# Design review: a nanobody on the helical face of a carrier domain

## The surface and the starting binder

The binder covers a mostly helical face of its target, with a greasy strip through the middle and acidic side chains around it. The target is a carrier domain-containing protein from Methanosarcinaceae; carrier domains are small helical proteins that ferry chemical intermediates between enzymes. The binder is a nanobody, a single antibody domain that reaches its target through three loops, CDR1, CDR2 and CDR3.

Target: MEQVRDNILDYLKENSFMEREAVLGDNDSLTQNGIMDSIGLLELIDYICETYSIEIPEEMLTPENFDSLEGITTLINRLAK

Starting binder: QVQLQESGGGLVQAGGSLRLSCAASGSGGISASAGWYRQAPGKQRELLASISFLGRTNYADSVKDRFTISRDNAKNTVYLQINSLKPEDTAVYYCNSLFLDETFEFERYWGQGTQVTVSS

The predicted pose of the binder on its target:
């Protein structure tokens, strides 16, 4: 859903992971673009779990799931029903 | 590699309290989440409490009003305050922590356990 993607993008901008004017494609790497480090990832995971009232199974905690807006959005939509 | 060591267990009278500690040592990243489990003889290990990186907690219903999980990220230590202890709380208590390394890989570690014995 577009809403989830936009929520995550807003989170990244509001928490200074990226500039508010920056453009980020849905499949752009968050780590390679310098948007995400290990602390940032853990903070994002907490935000997701709280915001969507979900628990992320350990087997889904992979770089492929968290390294792009598309990956994160897909994961949330799967777990939130 | 990360090693987890529990401490703070022991013998206590019913109604008493203990504070369990789980200290992480070694190299290998940041503690993402942590939890406390217990296992009584002949029973399966059960999750008691968990805590996220930013401090979000969850508790099993059986201990919700008596146990409190907390963490000190600067010390890589997780705590479990266990109050109003009953003989039914007698078990080996284990901590567990999920670590995120610099290559963005998660790995779970378990401690060796600390015995808690509650006498009537």
């Amino acid at each position: 859903m577009e809403q989830v993607r936009d929520n995550i993008l807003d989170y990244l901008k509001e928490n200074s992971f990226m500039e508010r004017e920056a453009v980020l494609g849905d499949n752009d790497s968050l780590t390679q673009n310098g948007i995400m480090d290990s602390i940032g990832l853990l903070e994002l995971i907490d935000y997701i779990c709280e915001t969507y009232s979900i628990e992320i199974p350990e087997e889904m905690l992979t770089p492929e799931n968290f390294d792009s807006l598309e990956g994160i959005t897909t994961l949330i939509n799967r777990l939130a029903k | 590699q990360v090693q987890l060591q529990e401490s703070g267990g022991g013998l206590v009278q019913a109604g008493g309290s203990l504070r369990l500690s789980c200290a992480a040592s070694g190299s290998g990243g940041i503690s993402a989440s942590a939890g406390w489990y217990r296992q009584a003889p002949g029973k399966q290990r059960e999750l008691l409490a968990s805590i996220s990186f930013l401090g979000r907690t969850n508790y099993a219903d059986s201990v919700k009003d008596r146990f409190t999980i907390s963490r000190d990220n600067a010390k890589n230590t997780v705590y479990l305050q266990i109050n109003s202890l009953k003989p039914e709380d007698t078990a080996v208590y284990y901590c567990n922590s999920l670590f995120l390394d610099e290559t963005f890989e998660f790995e779970r570690y378990w401690g060796q356990g600390t015995q808690v014995t509650v006498s009537s």

Residues are numbered sequentially along each chain. Structures and outcomes alike are computed, not measured: the effect of each replacement is inferred from how a structure prediction model rates the interface.

On the target, L41, L42 and I39 form the core of the greasy strip, with L61 nearby. E43, D46 and E58 supply negative charge, and S38 offers a polar spot. In the starting model, the binder's CDR1 residues I30 and A32 rest on L42, and I30 also reaches S38 and I39. From CDR2, S52 hydrogen-bonds to D46, F53 covers I39, L42 and E43, L54 lies against E43 and D46, and R56 sits by C49. The backbones of F53 and L54 also hydrogen-bond to D46. CDR3 brings L100 onto S38, L41 and L42, F104 onto T31, D37 and S38, and F106 onto L42 and L61. L98 and R108 both meet E58, R108 through a salt bridge.

Each trial below alters the reference, meaning the best design so far. A replacement is carried forward only if the prediction favors it.

## Trial 1: E102→H + F106→Y

The binding call for E102→H + F106→Y against the target is a predicted loss, so the starting design remains the reference. Both residues are in the binder's CDR3. E102 only grazes the target's S38, and H102 does the same. F106 lies against L42 and L61, whereas Y106 keeps L61 and loses L42. A likely reason is that tyrosine's hydroxyl suits this greasy pocket poorly, though the two replacements were made together and their shares can't be separated.

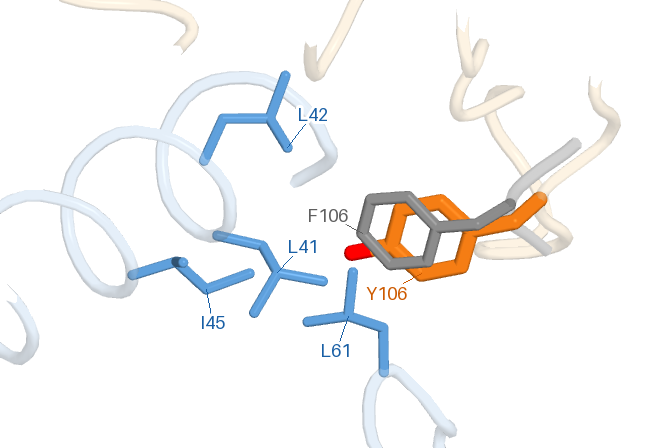
F106→Y, with the old side chain in gray, the new one in orange and target residues L41, L42, I45 and L61 in blue. In every panel, a dashed line is a polar contact in that particular model; the text counts only contacts that most of the models share.

## Trial 2: L100→V

The L100→V variant has been scored against the reference, and its predicted binding was judged better. V100 joins the reference. In CDR3, L100 spans the target's S38, L41 and L42; the shorter V100 touches only L42. The gains appear next door, where the binder's F104 now reaches M36 and P63, and E105 also meets P63. Perhaps the smaller side chain lets the rest of the loop settle closer, since V100's own contacts shrink and cannot account for the improvement.

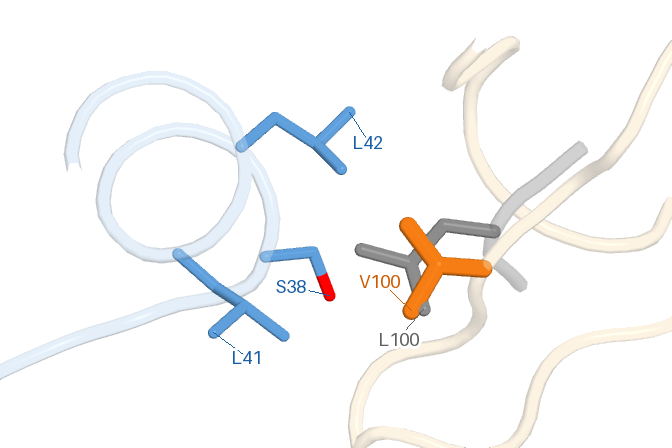
L100→V beside target residues S38, L41 and L42.

## Trial 3: F104→W + R108→S

According to the prediction, F104→W + R108→S makes the binder better at holding the target, and both replacements are carried forward. In the reference, F104 covers the target's T31, M36, D37, L41, P63 and F66. W104 keeps T31, M36, L41 and F66. At the other site, R108 has a salt bridge with E58, which S108 exchanges for a hydrogen bond to the same residue. Tryptophan's broad aromatic surface probably suits this largely nonpolar patch, but the contact lists don't show a clear gain, and the pair can't be split into separate effects.

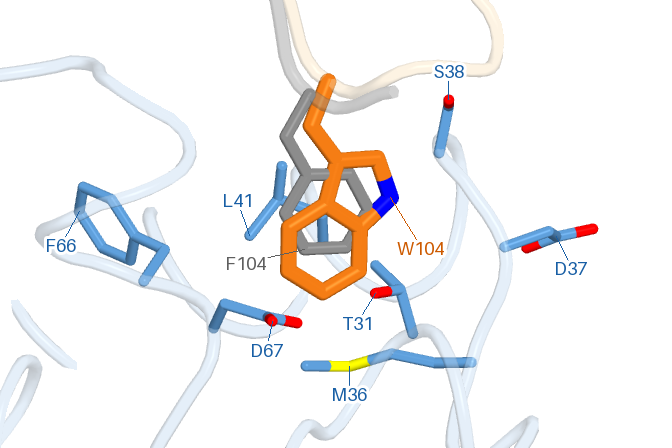
F104→W beside target residues T31, M36, D37, S38, L41, F66 and D67.

## Trial 4: E107→V

Upon E107→V, the complex with the target is predicted to form about as readily as before, and the reference keeps E107. This CDR3 residue only brushes the target's E58, and V107 has no steady contact at all. With so little interaction to begin with, a near-neutral result is unsurprising, even though the replacement removes a negative charge.

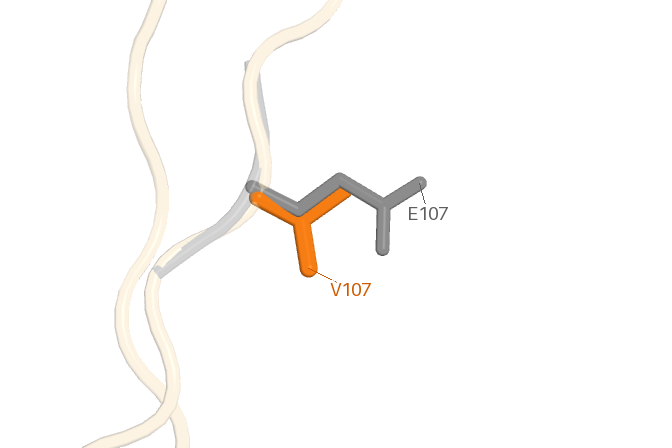
E107→V, with no target residue close enough to be drawn.

## Trial 5: S33→R

The S33→R variant is predicted to be a stronger binder than the reference, and R33 is carried forward. S33, in CDR1, has no steady contact with the target. R33 is long enough to cross the gap, and its side chain hydrogen-bonds to the backbone of the target's I56. Elsewhere, W104 picks up P63, while S108 loses its hydrogen bond to E58. The new polar contact is the likeliest source of the gain, and the acidic residues E55 and E58 nearby should also make a positive charge welcome.

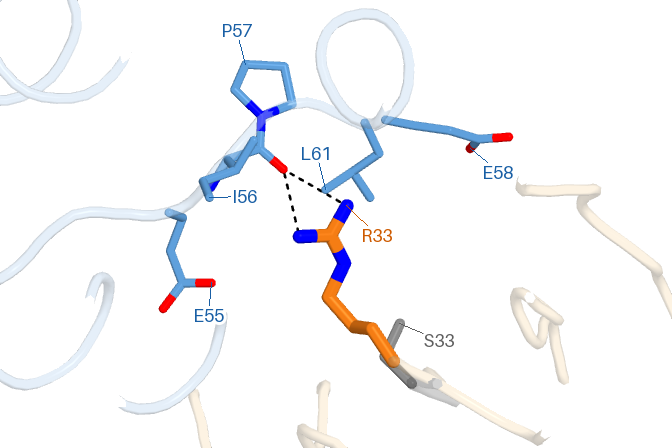
S33→R beside target residues E55, I56, P57, E58 and L61.

## Trial 6: F106→V

The binding call for F106→V against the target is a large predicted loss, and F106 stays in the reference. By this stage F106 lies against L41, L42 and L61 on the target, joining the greasy strip to the loop beside it. V106 holds only L61. S108 regains its hydrogen bond to E58, but E105 lets go of P63. Valine is nonpolar, so polarity isn't the problem; it is probably too small to fill the space left by the phenyl ring.

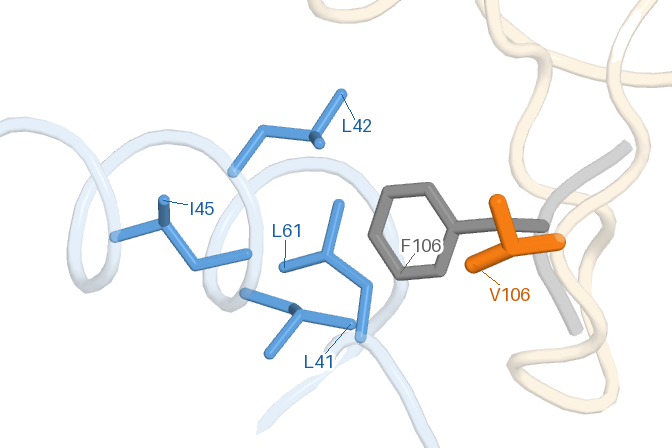
F106→V beside target residues L41, L42, I45 and L61.

## Trial 7: F106→L

The F106→L variant has been scored against the reference, and its predicted binding was judged much worse. F106 is retained. Leucine is larger than valine, yet L106 also keeps only L61 and loses both L41 and L42. The neighbors shift too: W104 gains S38, L42 and I45 but gives up T31 and M36, and I30 loses S38. This suggests that greasiness alone is not enough at position 106, and that the flat aromatic ring matters.

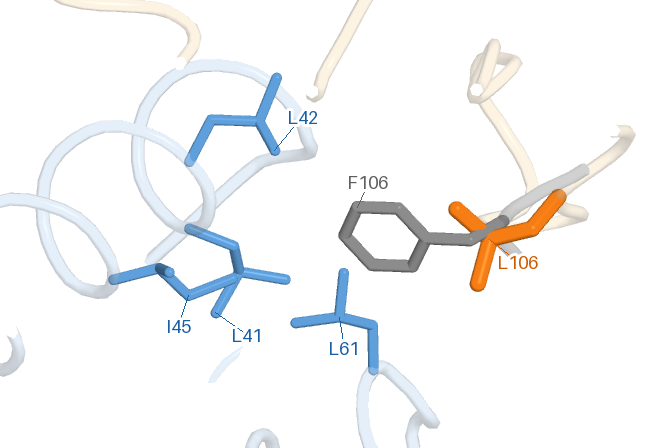
F106→L beside target residues L41, L42, I45 and L61.

## Trial 8: E102→D

According to the prediction, E102→D makes the binder neither clearly better nor clearly worse at holding the target, so the reference keeps E102. The glutamate only skims the target's S38, and the shorter aspartate has no steady contact. Both carry a negative charge, and little is lost when the side chain draws back, which fits the flat result.

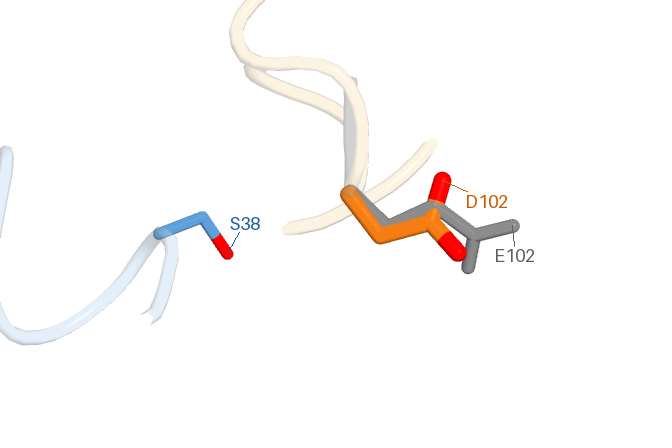
E102→D beside target residue S38.

## Trial 9: R33→A + F106→T

Upon R33→A + F106→T, the complex with the target is predicted to form far less readily, and the reference is unchanged. R33 gives up its side-chain hydrogen bond to the backbone of I56, and F106 its cover over L41, L42 and L61. Neither A33 nor T106 is placed reliably in the model, so their new surroundings can't be described. Alanine cannot make the arginine's hydrogen bond, and threonine is small and partly polar where a ring had been. Both changes plausibly hurt, but this trial can't divide the blame.

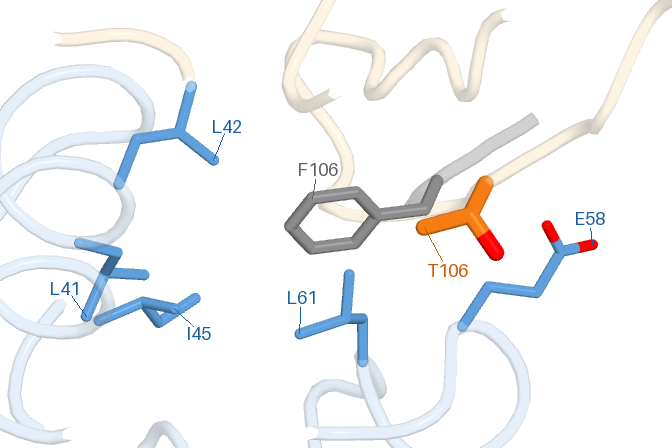
F106→T beside target residues L41, L42, I45, E58 and L61.

## Trial 10: W104→N

The W104→N variant is predicted to be a weaker binder than the reference, which keeps W104. The tryptophan spreads over L30, T31, M36, L41, P63 and F66 on the target. N104 keeps only L41 from that set, adding hydrogen bonds to the side chain and the backbone of S38. V100 gains S38, while I30 loses it and R56 no longer lies against E50. The new hydrogen bonds apparently don't repay the loss of so much nonpolar contact.

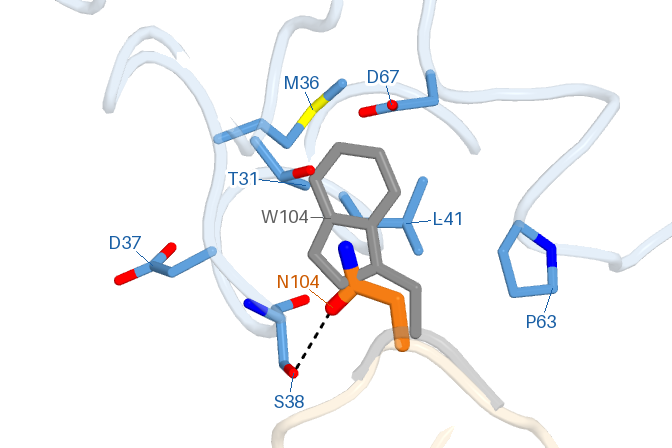
W104→N beside target residues T31, M36, D37, S38, L41, P63 and D67.

## Trial 11: S108→Y

The binding call for S108→Y against the target is a predicted loss, and S108 stays. The serine only grazes the target's E58 in the reference, whereas Y108 lies firmly against it. More contact therefore comes with a poorer prediction, and the contacts alone don't explain why. One possibility is that a bulky ring is hard to fit at this edge of the interface.

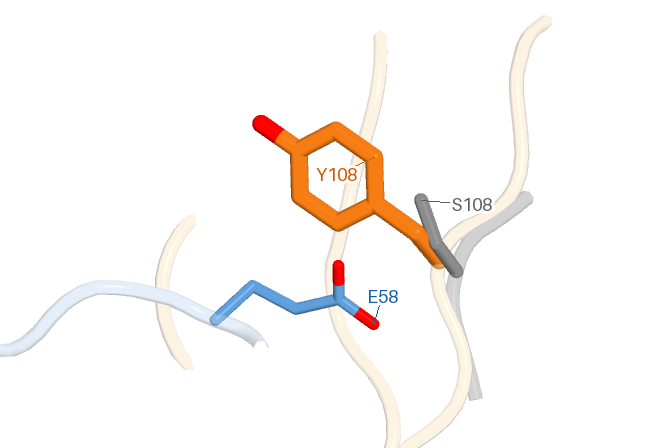
S108→Y beside target residue E58.

## Trial 12: T103→L

The T103→L variant has been scored against the reference, and its predicted binding was judged about equivalent. T103 is kept. This CDR3 residue just reaches the target's P63, and L103 does no more. The added greasy bulk finds no new partner, so it has little obvious way to help.

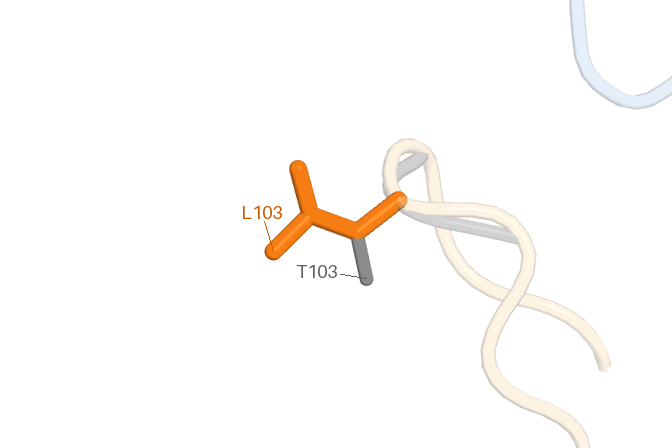
T103→L, with no target residue close enough to be drawn.

## Trial 13: L54→M

According to the prediction, L54→M makes the binder about as good at holding the target as before, and the reference keeps L54. In CDR2, L54 lies against E43 and D46, and its backbone hydrogen-bonds to D46. M54 preserves that backbone bond and the contact with D46 but drops E43. The two side chains are similar in size and both nonpolar, which probably makes the exchange tolerable.

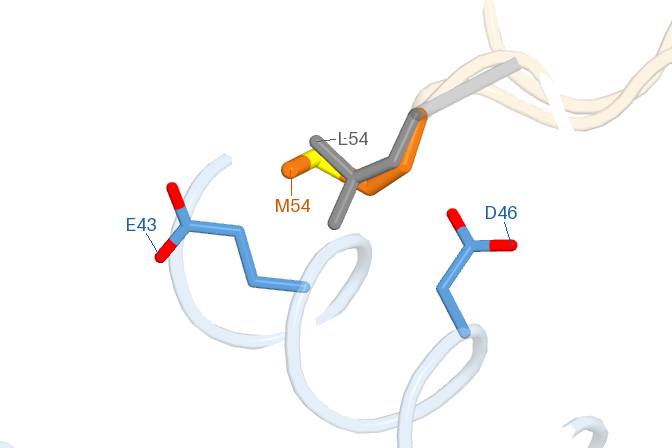
L54→M beside target residues E43 and D46.

## Trial 14: R56→Y + W104→E

Upon R56→Y + W104→E, the complex with the target is predicted to form less readily, so neither replacement is adopted. In the reference, R56 has salt bridges with the target's D46 and E55 and lies against E50. Y56 still touches D46 and E50, but without the charge pairing. W104 covers its broad nonpolar patch, of which E104 retains only L41. Around them, N58 loses a hydrogen bond to E55, I30 loses S38 and E105 loses P63. New contacts also appear: the backbones of F53 and S108 hydrogen-bond to D46 and E58, and F106 reaches I45. Losing a positive charge among acids and placing a negative one on a greasy patch both look unfavorable, but their effects remain entangled.

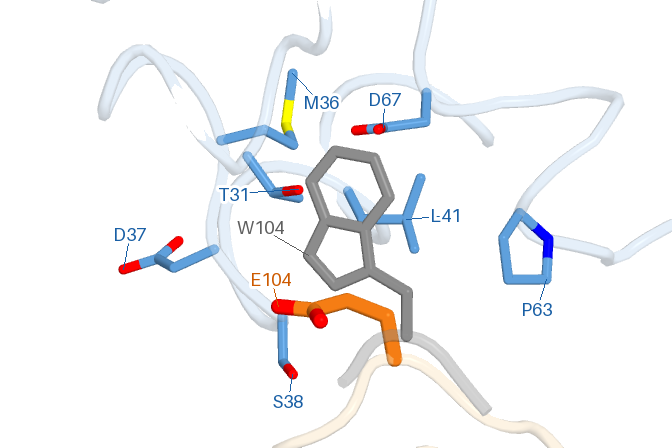
W104→E beside target residues T31, M36, D37, S38, L41, P63 and D67.

## Trial 15: V100→K

The V100→K variant is predicted to be a far weaker binder than the reference, which keeps V100. The valine touches only L42. K100 gains a hydrogen bond to S38 and lies against S38, L41 and L42, so it looks better connected on its own account. Meanwhile the D101 backbone loses its hydrogen bond to S38, I30 also leaves S38, and W104 trades M36 for T62. The likely cost is a charged side chain held against leucines, which offer its charge nothing in return.

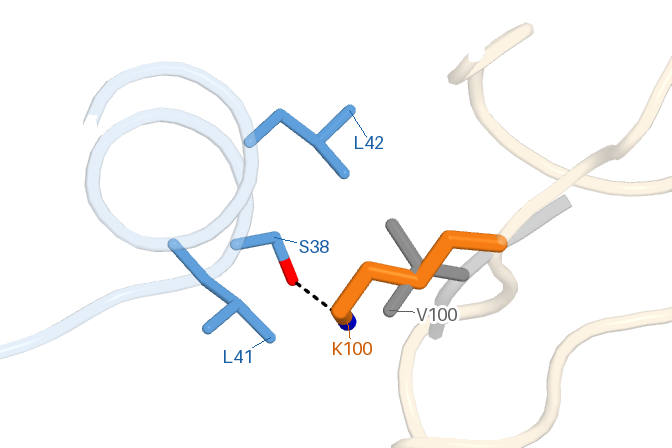
V100→K beside target residues S38, L41 and L42.

## Trial 16: T103→V

The binding call for T103→V against the target is no clear change, again as a prediction, and T103 stays in the reference. V103, like the threonine, barely reaches P63. W104 gains a contact with D67, without visible benefit. A side chain this near the margin seems to have little influence, whether it is slightly polar or fully greasy.

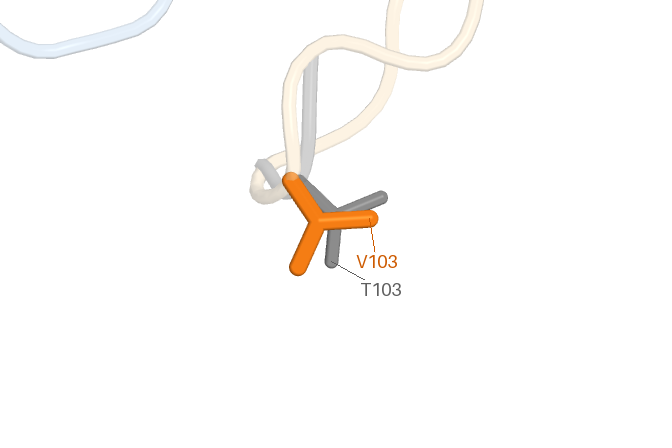
T103→V, with no target residue close enough to be drawn.

## Trial 17: T103→V + F106→M

The T103→V + F106→M variant has been scored against the reference, and its predicted binding was judged much worse. The reference stands. V103 remains at the edge of P63, as before. M106 keeps L61 but loses L41 and L42, while I30 leaves S38 and E105 leaves P63. Since T103→V alone changes little, the loss points mainly to position 106, where a flexible greasy chain appears to be a poor stand-in for a ring.

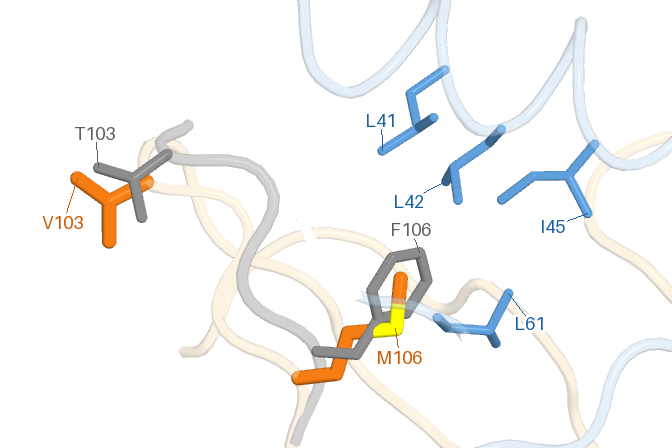
F106→M + T103→V beside target residues L41, L42, I45 and L61.

## The best design

The best design overall is the one reached in Trial 5. It differs from the starting binder by S33→R, L100→V, F104→W and R108→S, and its predicted binding is far better than the start's. The interface is modelled with confidence, though whether the protein binds in reality is unknown.

Final binder: QVQLQESGGGLVQAGGSLRLSCAASGSGGISARAGWYRQAPGKQRELLASISFLGRTNYADSVKDRFTISRDNAKNTVYLQINSLKPEDTAVYYCNSLFVDETWEFESYWGQGTQVTVSS

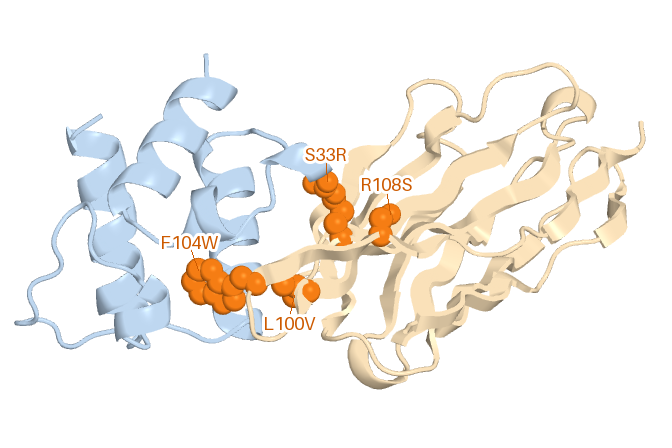
The whole final complex, with the target in pale blue, the binder in pale orange and the side chains that differ from the start as orange spheres.

## What this target wants from a binder

The predictions favor a binder that lays aromatic side chains on the greasy strip and sets positive charge among the acids beside it.

Position 106 is the most demanding. Phenylalanine there bridges L41, L42 and L61, and every alternative tried is predicted to be worse. Valine and leucine fail on their own, which shows that a nonpolar side chain is not sufficient. Tyrosine, threonine and methionine point the same way, though each was tested alongside another replacement.

Position 104 wants a broad aromatic surface over T31, M36, L41, P63 and F66. Asparagine alone is predicted to weaken binding, and glutamate does no better in company with R56→Y. Tryptophan entered together with R108→S, so its advantage over phenylalanine is likely rather than isolated.

Position 100 favors a compact nonpolar side chain against L42: valine is predicted to beat leucine, and lysine is strongly disfavored despite its extra contacts. That is a useful warning that a longer contact list does not guarantee a better interface.

Arginine at position 33 is favored for its reach to the I56 backbone. Arginine at 56 sits well between D46 and E55, though its value was tested only in combination. At position 108, serine is preferred to tyrosine, while its merit relative to arginine remains unresolved.

Other positions are more forgiving. Leucine or valine at 103, valine at 107, aspartate at 102 and methionine at 54 all leave the prediction about level, so these sites offer room for changes made for other reasons. I30, A32, S52 and F53 also contact the target but were never varied, so their importance is still an open question. What to avoid is clearer: charge or small polar groups on the greasy strip, and the loss of the ring at 106.